# Fitting a minibinder to a Ruminococcus protein

A phenylalanine sits on a strand at the heart of this site, offering its backbone for hydrogen bonds and its ring for nonpolar packing. It belongs to our target, a large polyvalent protein-associated domain-containing protein from Ruminococcus.

Target sequence: MRDYVIYDMYTDDRMFRYEVYKHPNGMYEVCVQSREAEDFAVNEQYLYCDIPEEVTHFTDTLERAIEIGDCKLYCLIGEYLARCS

Starting 83-residue minibinder: RPLDLEVPNFRFPPGDEVAEARMLLEILRYAIERDAHVEIIDAFAAELGELLARRLREEPTEALREIAREFAEAYGEFRRRAQ

Here is the predicted structure of the unmutated complex.
């Protein structure tokens, strides 16, 4: 049973984030999400949802989980900027 | 060497252990199907087995029994094939 978010990171513009969860089996779960524009004003906090084409990543160390999450955010920023240019 | 597994993006509803048990079963099935590292398969099997054993002792339901049957079938077959 996963417990709670033990690490998270947001892009500077708050468009994307990842969360890391710890499972009792010792694995770390990394979930990457994007901001929902229509719900961003609820209590001055943005709402985030899973990105349909992304996968959930499990790995055995927190350091690896953070590397994966950071890499996913970097790739998402690059794809977003390419579409907007 | 890190142990990694990528699965389809599913999220548990908070506070529902039957949904959590079902999700762990689906992760386990996916890991077996994709020939993930045996350490990963065994880790999820141990977590699911412990959850099911505890919940069936405390508050048995037919949903949990069904998940337990599916777990035993999937993991038992995996263990027999792995020798």
């Amino acid at each position: 049973m996963r417990d709670y978010v033990i690490y998270d990171m947001y892009t500077d513009d708050r468009m994307f984030r990842y969360e890391v969860y710890k499972h009792p089996n010792g694995m770390y779960e990394v979930c990457v999400q994007s901001r929902e524009a229509e719900d961003f004003a609820v209590n001055e906090q943005y709402l985030y949802c899973d990105i349909p084409e992304e996968v959930t990543h499990f790995t055995d160390t927190l350091e690896r989980a953070i590397e994966i999450g950071d890499c996913k955010l970097y790739c998402l920023i690059g794809e977003y900027l390419a579409r907007c240019s | 060497r890190p142990l990694d597994l990528e699965v389809p993006n599913f999220r548990f509803p908070p506070g529902d252990e039957v949904a959590e048990a079902r999700m762990l079963l689906e992760i386990l099935r996916y890991a077996i199907e994709r020939d993930a590292h045996v350490e990963i398969i065994d880790a999820f099997a141990a977590e699911l087995g412990e959850l099911l054993a505890r919940r069936l002792r405390e508050e048995p339901t037919e949903a949990l029994r069904e998940i337990a049957r599916e777990f035993a079938e999937a993991y038992g077959e995996f263990r027999r094939r792995a020798q």

All structures and binding effects here come from computation, not experiment. Each variant makes one or more swaps in the running best, initially the starting binder.

## 1. F12V+E17V+E20I+F44L

Q: Would F12V+E17V+E20I+F44L leave the binder holding the target any differently?

A: Yes, far more weakly, by prediction. In the starting binder, F12 rests on target R2, F44 meets target F58, and E20 hydrogen-bonds to the backbone of target M1, which E17 grazes. Shrinking two aromatics and removing that bond may cost too much, but the variant has no reliable pose to inspect.

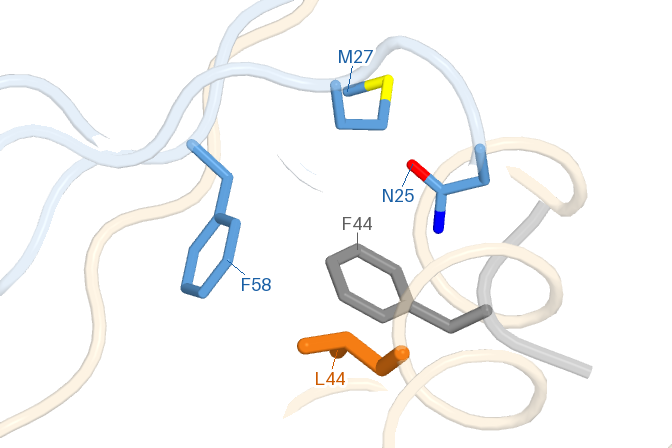
F44L beside target N25, M27 and F58, with the old side chain gray, the new one orange and target residues blue. Throughout, dashed lines are the polar contacts of just the one model drawn; a bond that most other predictions lack is treated as absent in the text.

## 2. E6Q+V7I+F12Q

Q: Would E6Q+V7I+F12Q tighten or loosen the predicted grip?

A: Loosen it. Binder Q6 still lies against target V55 and H57 but loses the hydrogen bond to H57, and Q12 lets go of target R2. Binder I7 keeps its backbone pairing with target T56, while N9 shifts its bond from target T56 to D50. No single swap can be blamed.

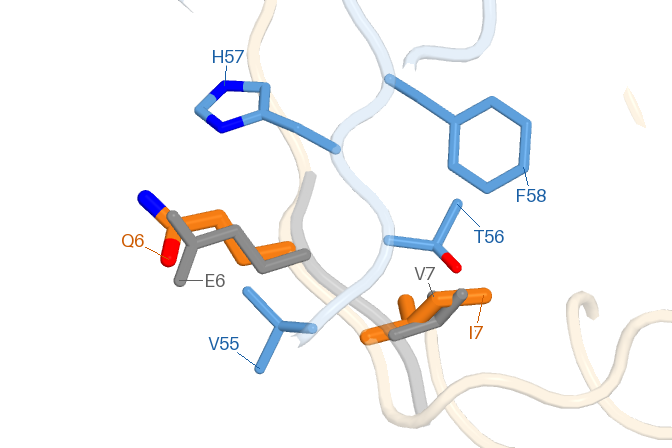
E6Q+V7I with target V55, T56, H57 and F58.

## 3. D4F+E17R+F44R

Q: Does D4F+E17R+F44R leave binding intact?

A: No, it severely impairs predicted binding, and the binder cannot be placed with confidence. Phenylalanine cannot replace binder D4's salt bridge to target R64, and F44R puts a charge where a ring met target F58. Either could plausibly hurt.

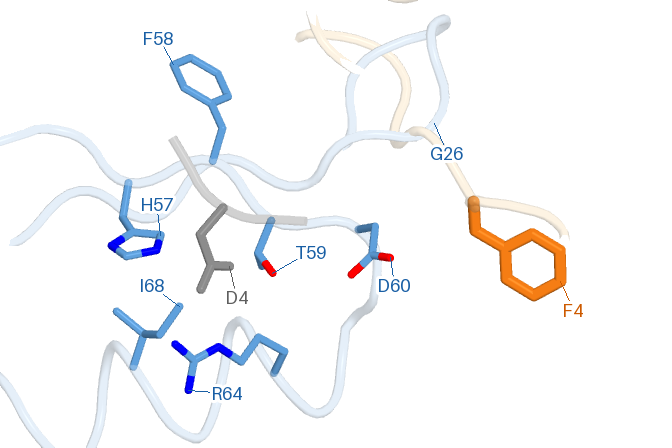
D4F, laid onto the earlier pose, near target H57, T59, D60 and R64.

## 4. R11K

Q: Does the R11K variant outperform the running best at binding?

A: No, they are predicted to perform alike. Binder R11 hydrogen-bonds to target Y21 and touches D50, but sits near the positive target R2. Lysine makes no lasting contact, so lost attraction and relieved repulsion may cancel. The swap is not kept.

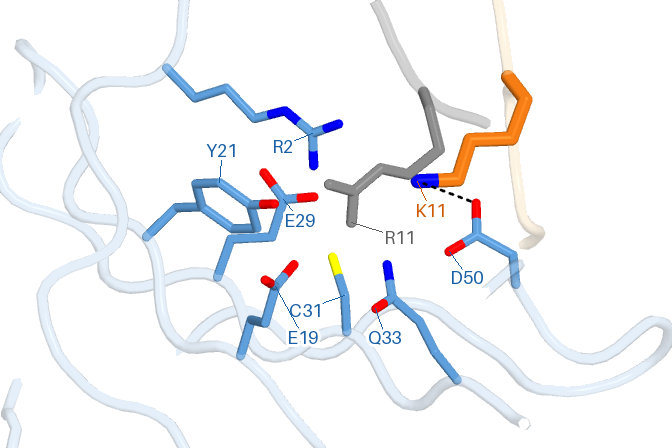
R11K with target R2, Y21 and D50.

## 5. F12E+A43Q+R54F

Q: Would F12E+A43Q+R54F make the binder bind any differently from the running best?

A: Yes, far more weakly in the model, with no dependable pose. F12E removes the ring lying on target R2, and A43Q may crowd target N25, where alanine fits. Binder R54 has no stable target contact, though replacing it could affect its own helix.

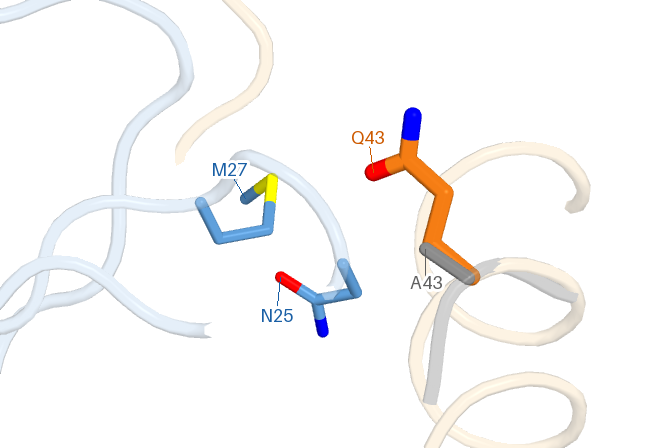
A43Q with target N25 and M27.

## 6. R1E+V7I+F44P+E47G

Q: Would R1E+V7I+F44P+E47G tighten or loosen the modelled grip?

A: Loosen it greatly, leaving no trustworthy pose. The binder gives up F44's ring against target F58 and E47's hydrogen bonds to target M1 and N25. Proline and glycine also tend to destabilize helices, so the binder's second helix may itself suffer.

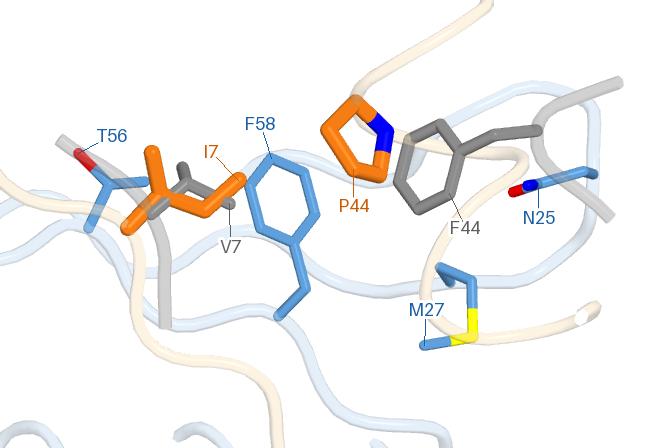
V7I+F44P with target N25, M27, T56 and F58.

## 7. M23R

Q: Does M23R leave binding intact?

A: Yes, and it improves predicted binding. On the binder's first helix, M23 makes no consistent contact, whereas arginine forms a salt bridge with target E29. That pairing apparently outweighs the like charge of nearby target R2 and the loss of binder N9's bond to target T56. This becomes the running best.

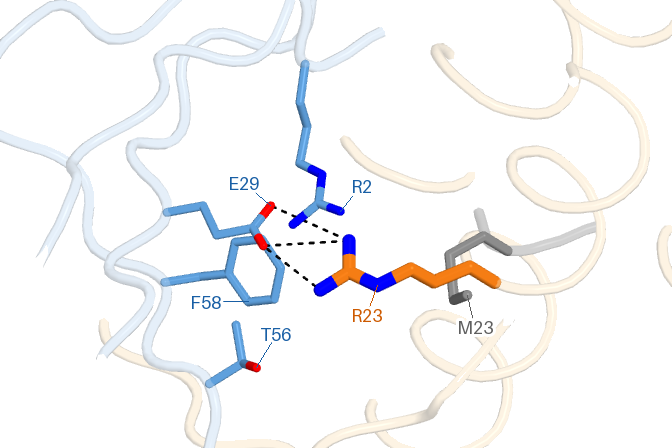
M23R with target R2, E29, T56 and F58.

## 8. E6V

Q: Does the E6V variant outperform the running best at binding?

A: No, their computed binding is alike. Valine, well suited to strands, still covers target V55 and H57 but cannot hydrogen-bond to the histidine. New contacts may compensate: binder L5 reaches target F58, and binder N9 reaches target E54 and V55. The running best keeps E6.

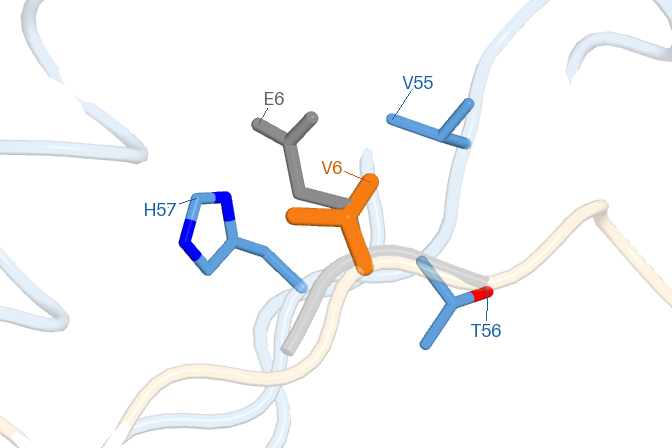
E6V with target V55, T56 and H57.

## 9. N9H+R11N+I40E

Q: Would N9H+R11N+I40E leave the binder holding the target any differently?

A: Yes, it is expected to bind far more weakly. Binder H9 gains contacts along target E54 to T56, and N11 loses only a glancing touch on target D50. However, E40 scarcely reaches target M27, where isoleucine packed, and binder L3's backbone pairing with target D60 disappears. A charge beside nonpolar methionine is a plausible culprit, though not tested alone.

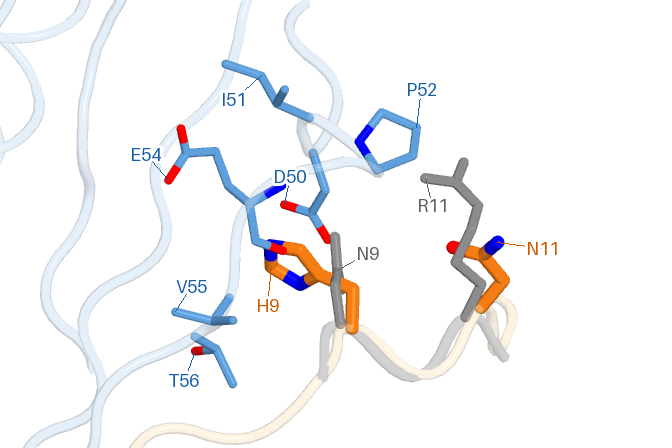
N9H+R11N with target D50, E54, V55 and T56.

## 10. L3K+D4T+I40L

Q: Would L3K+D4T+I40L tighten or loosen the predicted grip?

A: Loosen it sharply. Binder K3 keeps its backbone bonds but stops packing against target D60, while L40 still meets target M27. Binder T4 retains a hydrogen bond to target T59 but loses target H57 and the salt bridge to R64. That missing charge pair is the likeliest explanation.

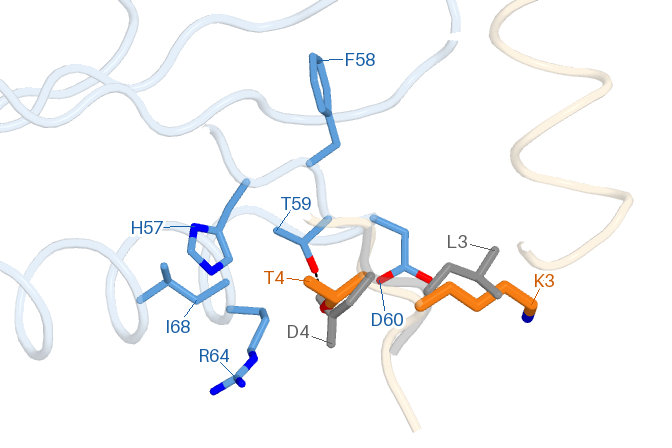
L3K+D4T with target H57, T59, D60 and R64.

## 11. R1G+E6V+I40V+E73R

Q: Does R1G+E6V+I40V+E73R leave binding intact?

A: Yes, and modelled binding improves, so all four swaps carry forward. Binder V40 maintains packing with target M27, G1 and R73 make no lasting target contact, and the contacts gained with E6V in variant 8 return. Since E6V alone is neutral, the other swaps probably contribute, but the contacts do not show how.

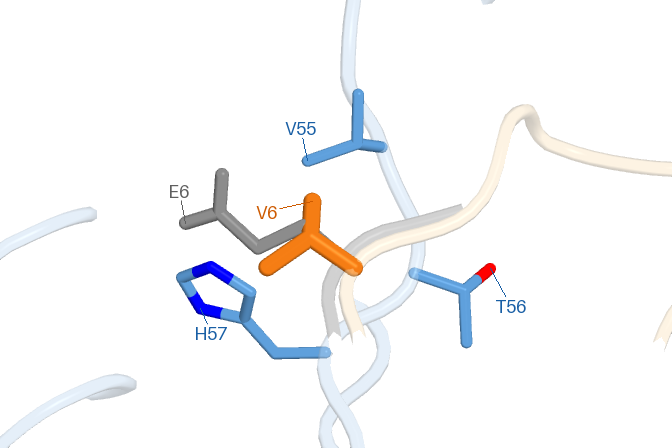
E6V beside target V55, T56 and H57.

## 12. P2Q+D4T+N9K+A43H

Q: Does the P2Q+D4T+N9K+A43H variant outperform the running best?

A: No, it is predicted to underperform badly, and no convincing pose emerges. D4T again removes the acid facing target R64, which binder P2 also touches. N9K replaces an asparagine bonded to the backbone of target I51, E54 and T56, and A43H adds bulk beside target N25. Any of these could matter.

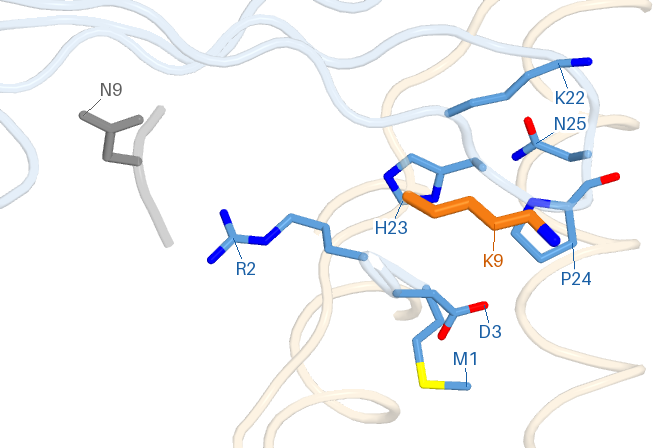
N9K, laid onto the earlier pose, with target M1, R2, H23 and N25.

## 13. D4E

Q: Would D4E make the binder bind any differently from the running best?

A: No, essentially no differently, by prediction. Glutamate preserves the salt bridge to target R64 and trades a hydrogen bond with target T59 for packing. Binder L3 regains its backbone pairing with target D60. Charge seems to matter more than length here, and D4 stays.

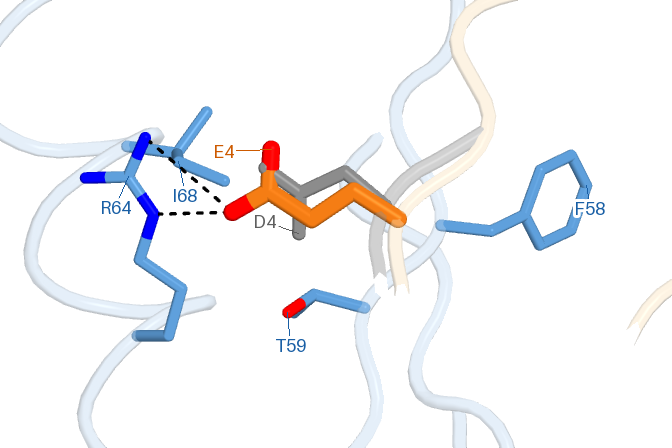
D4E with target F58, T59, R64 and I68.

## 14. D4E+E20P+F78Y

Q: Would D4E+E20P+F78Y tighten or loosen the computed grip?

A: Tighten it, making this the running best. Binder E4 holds target R64, P20 rests on target M1 as glutamate did, and Y78 has no stable target contact. Binder F44 gains target M27, while P2 leaves target R64. With D4E neutral alone, the benefit probably involves E20P or F78Y, perhaps through subtly shifted helices.

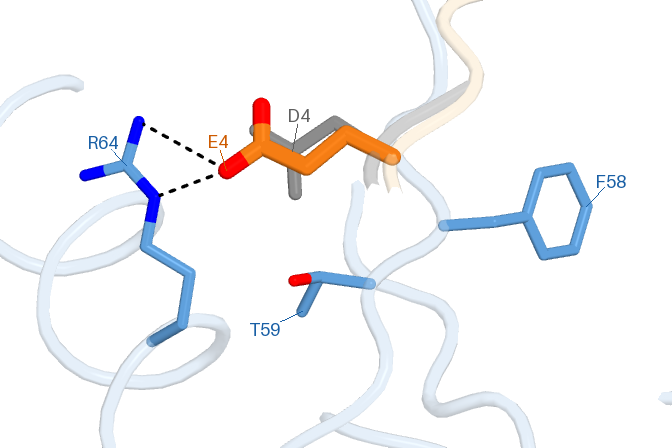
D4E beside target F58, T59 and R64.

## 15. V6N

Q: Does V6N leave binding intact?

A: No, it greatly impairs predicted binding. Asparagine loses valine's contacts with target V55 and H57, and the pose shifts. Binder L5 and V7 also stop packing against target F58 and T56, respectively. Polarity alone is an unlikely cause, since glutamate serves as well as valine. Asparagine may instead be too poor a strand former to hold this segment in place.

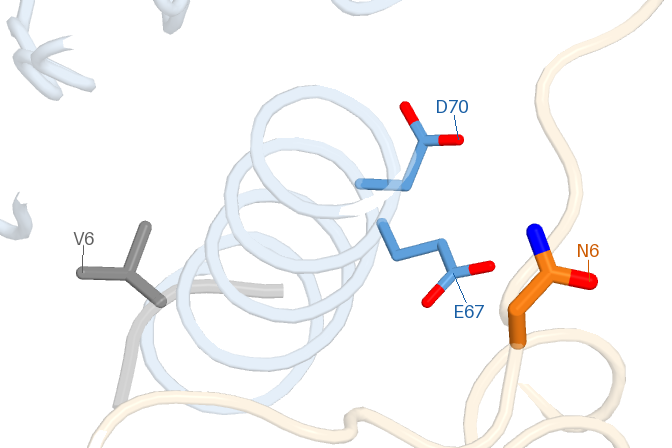
V6N, with the earlier binder laid onto the variant's pose, near target E67 and D70.

## 16. P20W

Q: Does the P20W variant outperform the running best at binding?

A: No, it underperforms in the prediction. Tryptophan keeps contact with target M1 and adds target H23, and binder R23 no longer sits close to target R2. These changes look helpful and do not explain the decline, although the ring may be too bulky here. P20 stays.

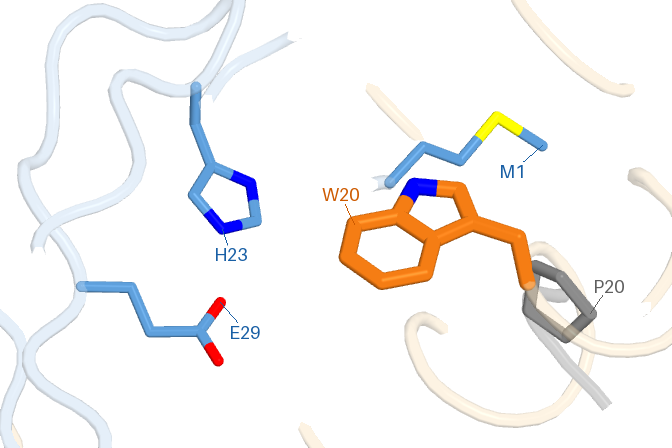
P20W with target M1, H23 and E29.

## What this target wants

The overall best is variant 14, which carries R1G+D4E+E6V+E20P+M23R+I40V+E73R+F78Y and is predicted to bind far better than the start.

Final sequence: GPLELVVPNFRFPPGDEVAPARRLLEILRYAIERDAHVEVIDAFAAELGELLARRLREEPTEALREIAREFARAYGEYRRRAQ

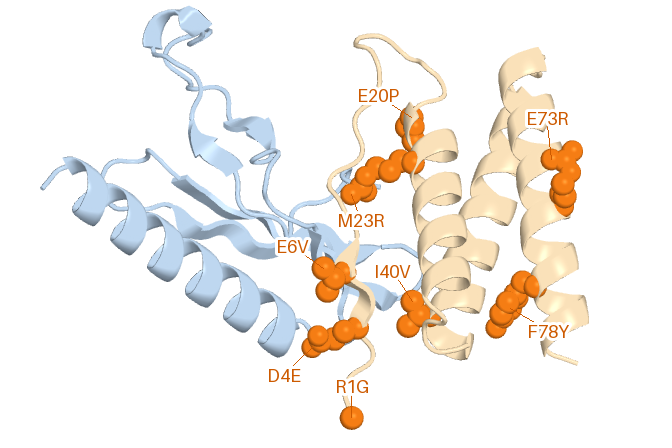
The final complex, with the target pale blue, the binder pale orange and side chains that differ from the start as orange spheres.

The predictions favor a binder that pairs with the target's strand, joining the backbones of binder L3, L5 and V7 to target D60, F58 and T56. Along this stretch they favor either acid at position 4, facing target R64, and valine or glutamate at position 6, over target V55 and H57. Binder N9 adds hydrogen bonds to the target's backbone.

On the helices, the clearest predicted gain is arginine at position 23, paired with target E29. The favored design also covers target F58 and M27 with nonpolar I27, V40 and F44, sets compact P20 and A43 against target M1 and N25, and bonds E47 to target H23 and N25.

Single swaps argue against asparagine at binder position 6 and tryptophan at 20. Combined swaps suggest, less certainly, avoiding an uncharged position 4, a charge at 40, bulk at 43, helix breakers in the second helix, and loss of the rings at 12 and 44.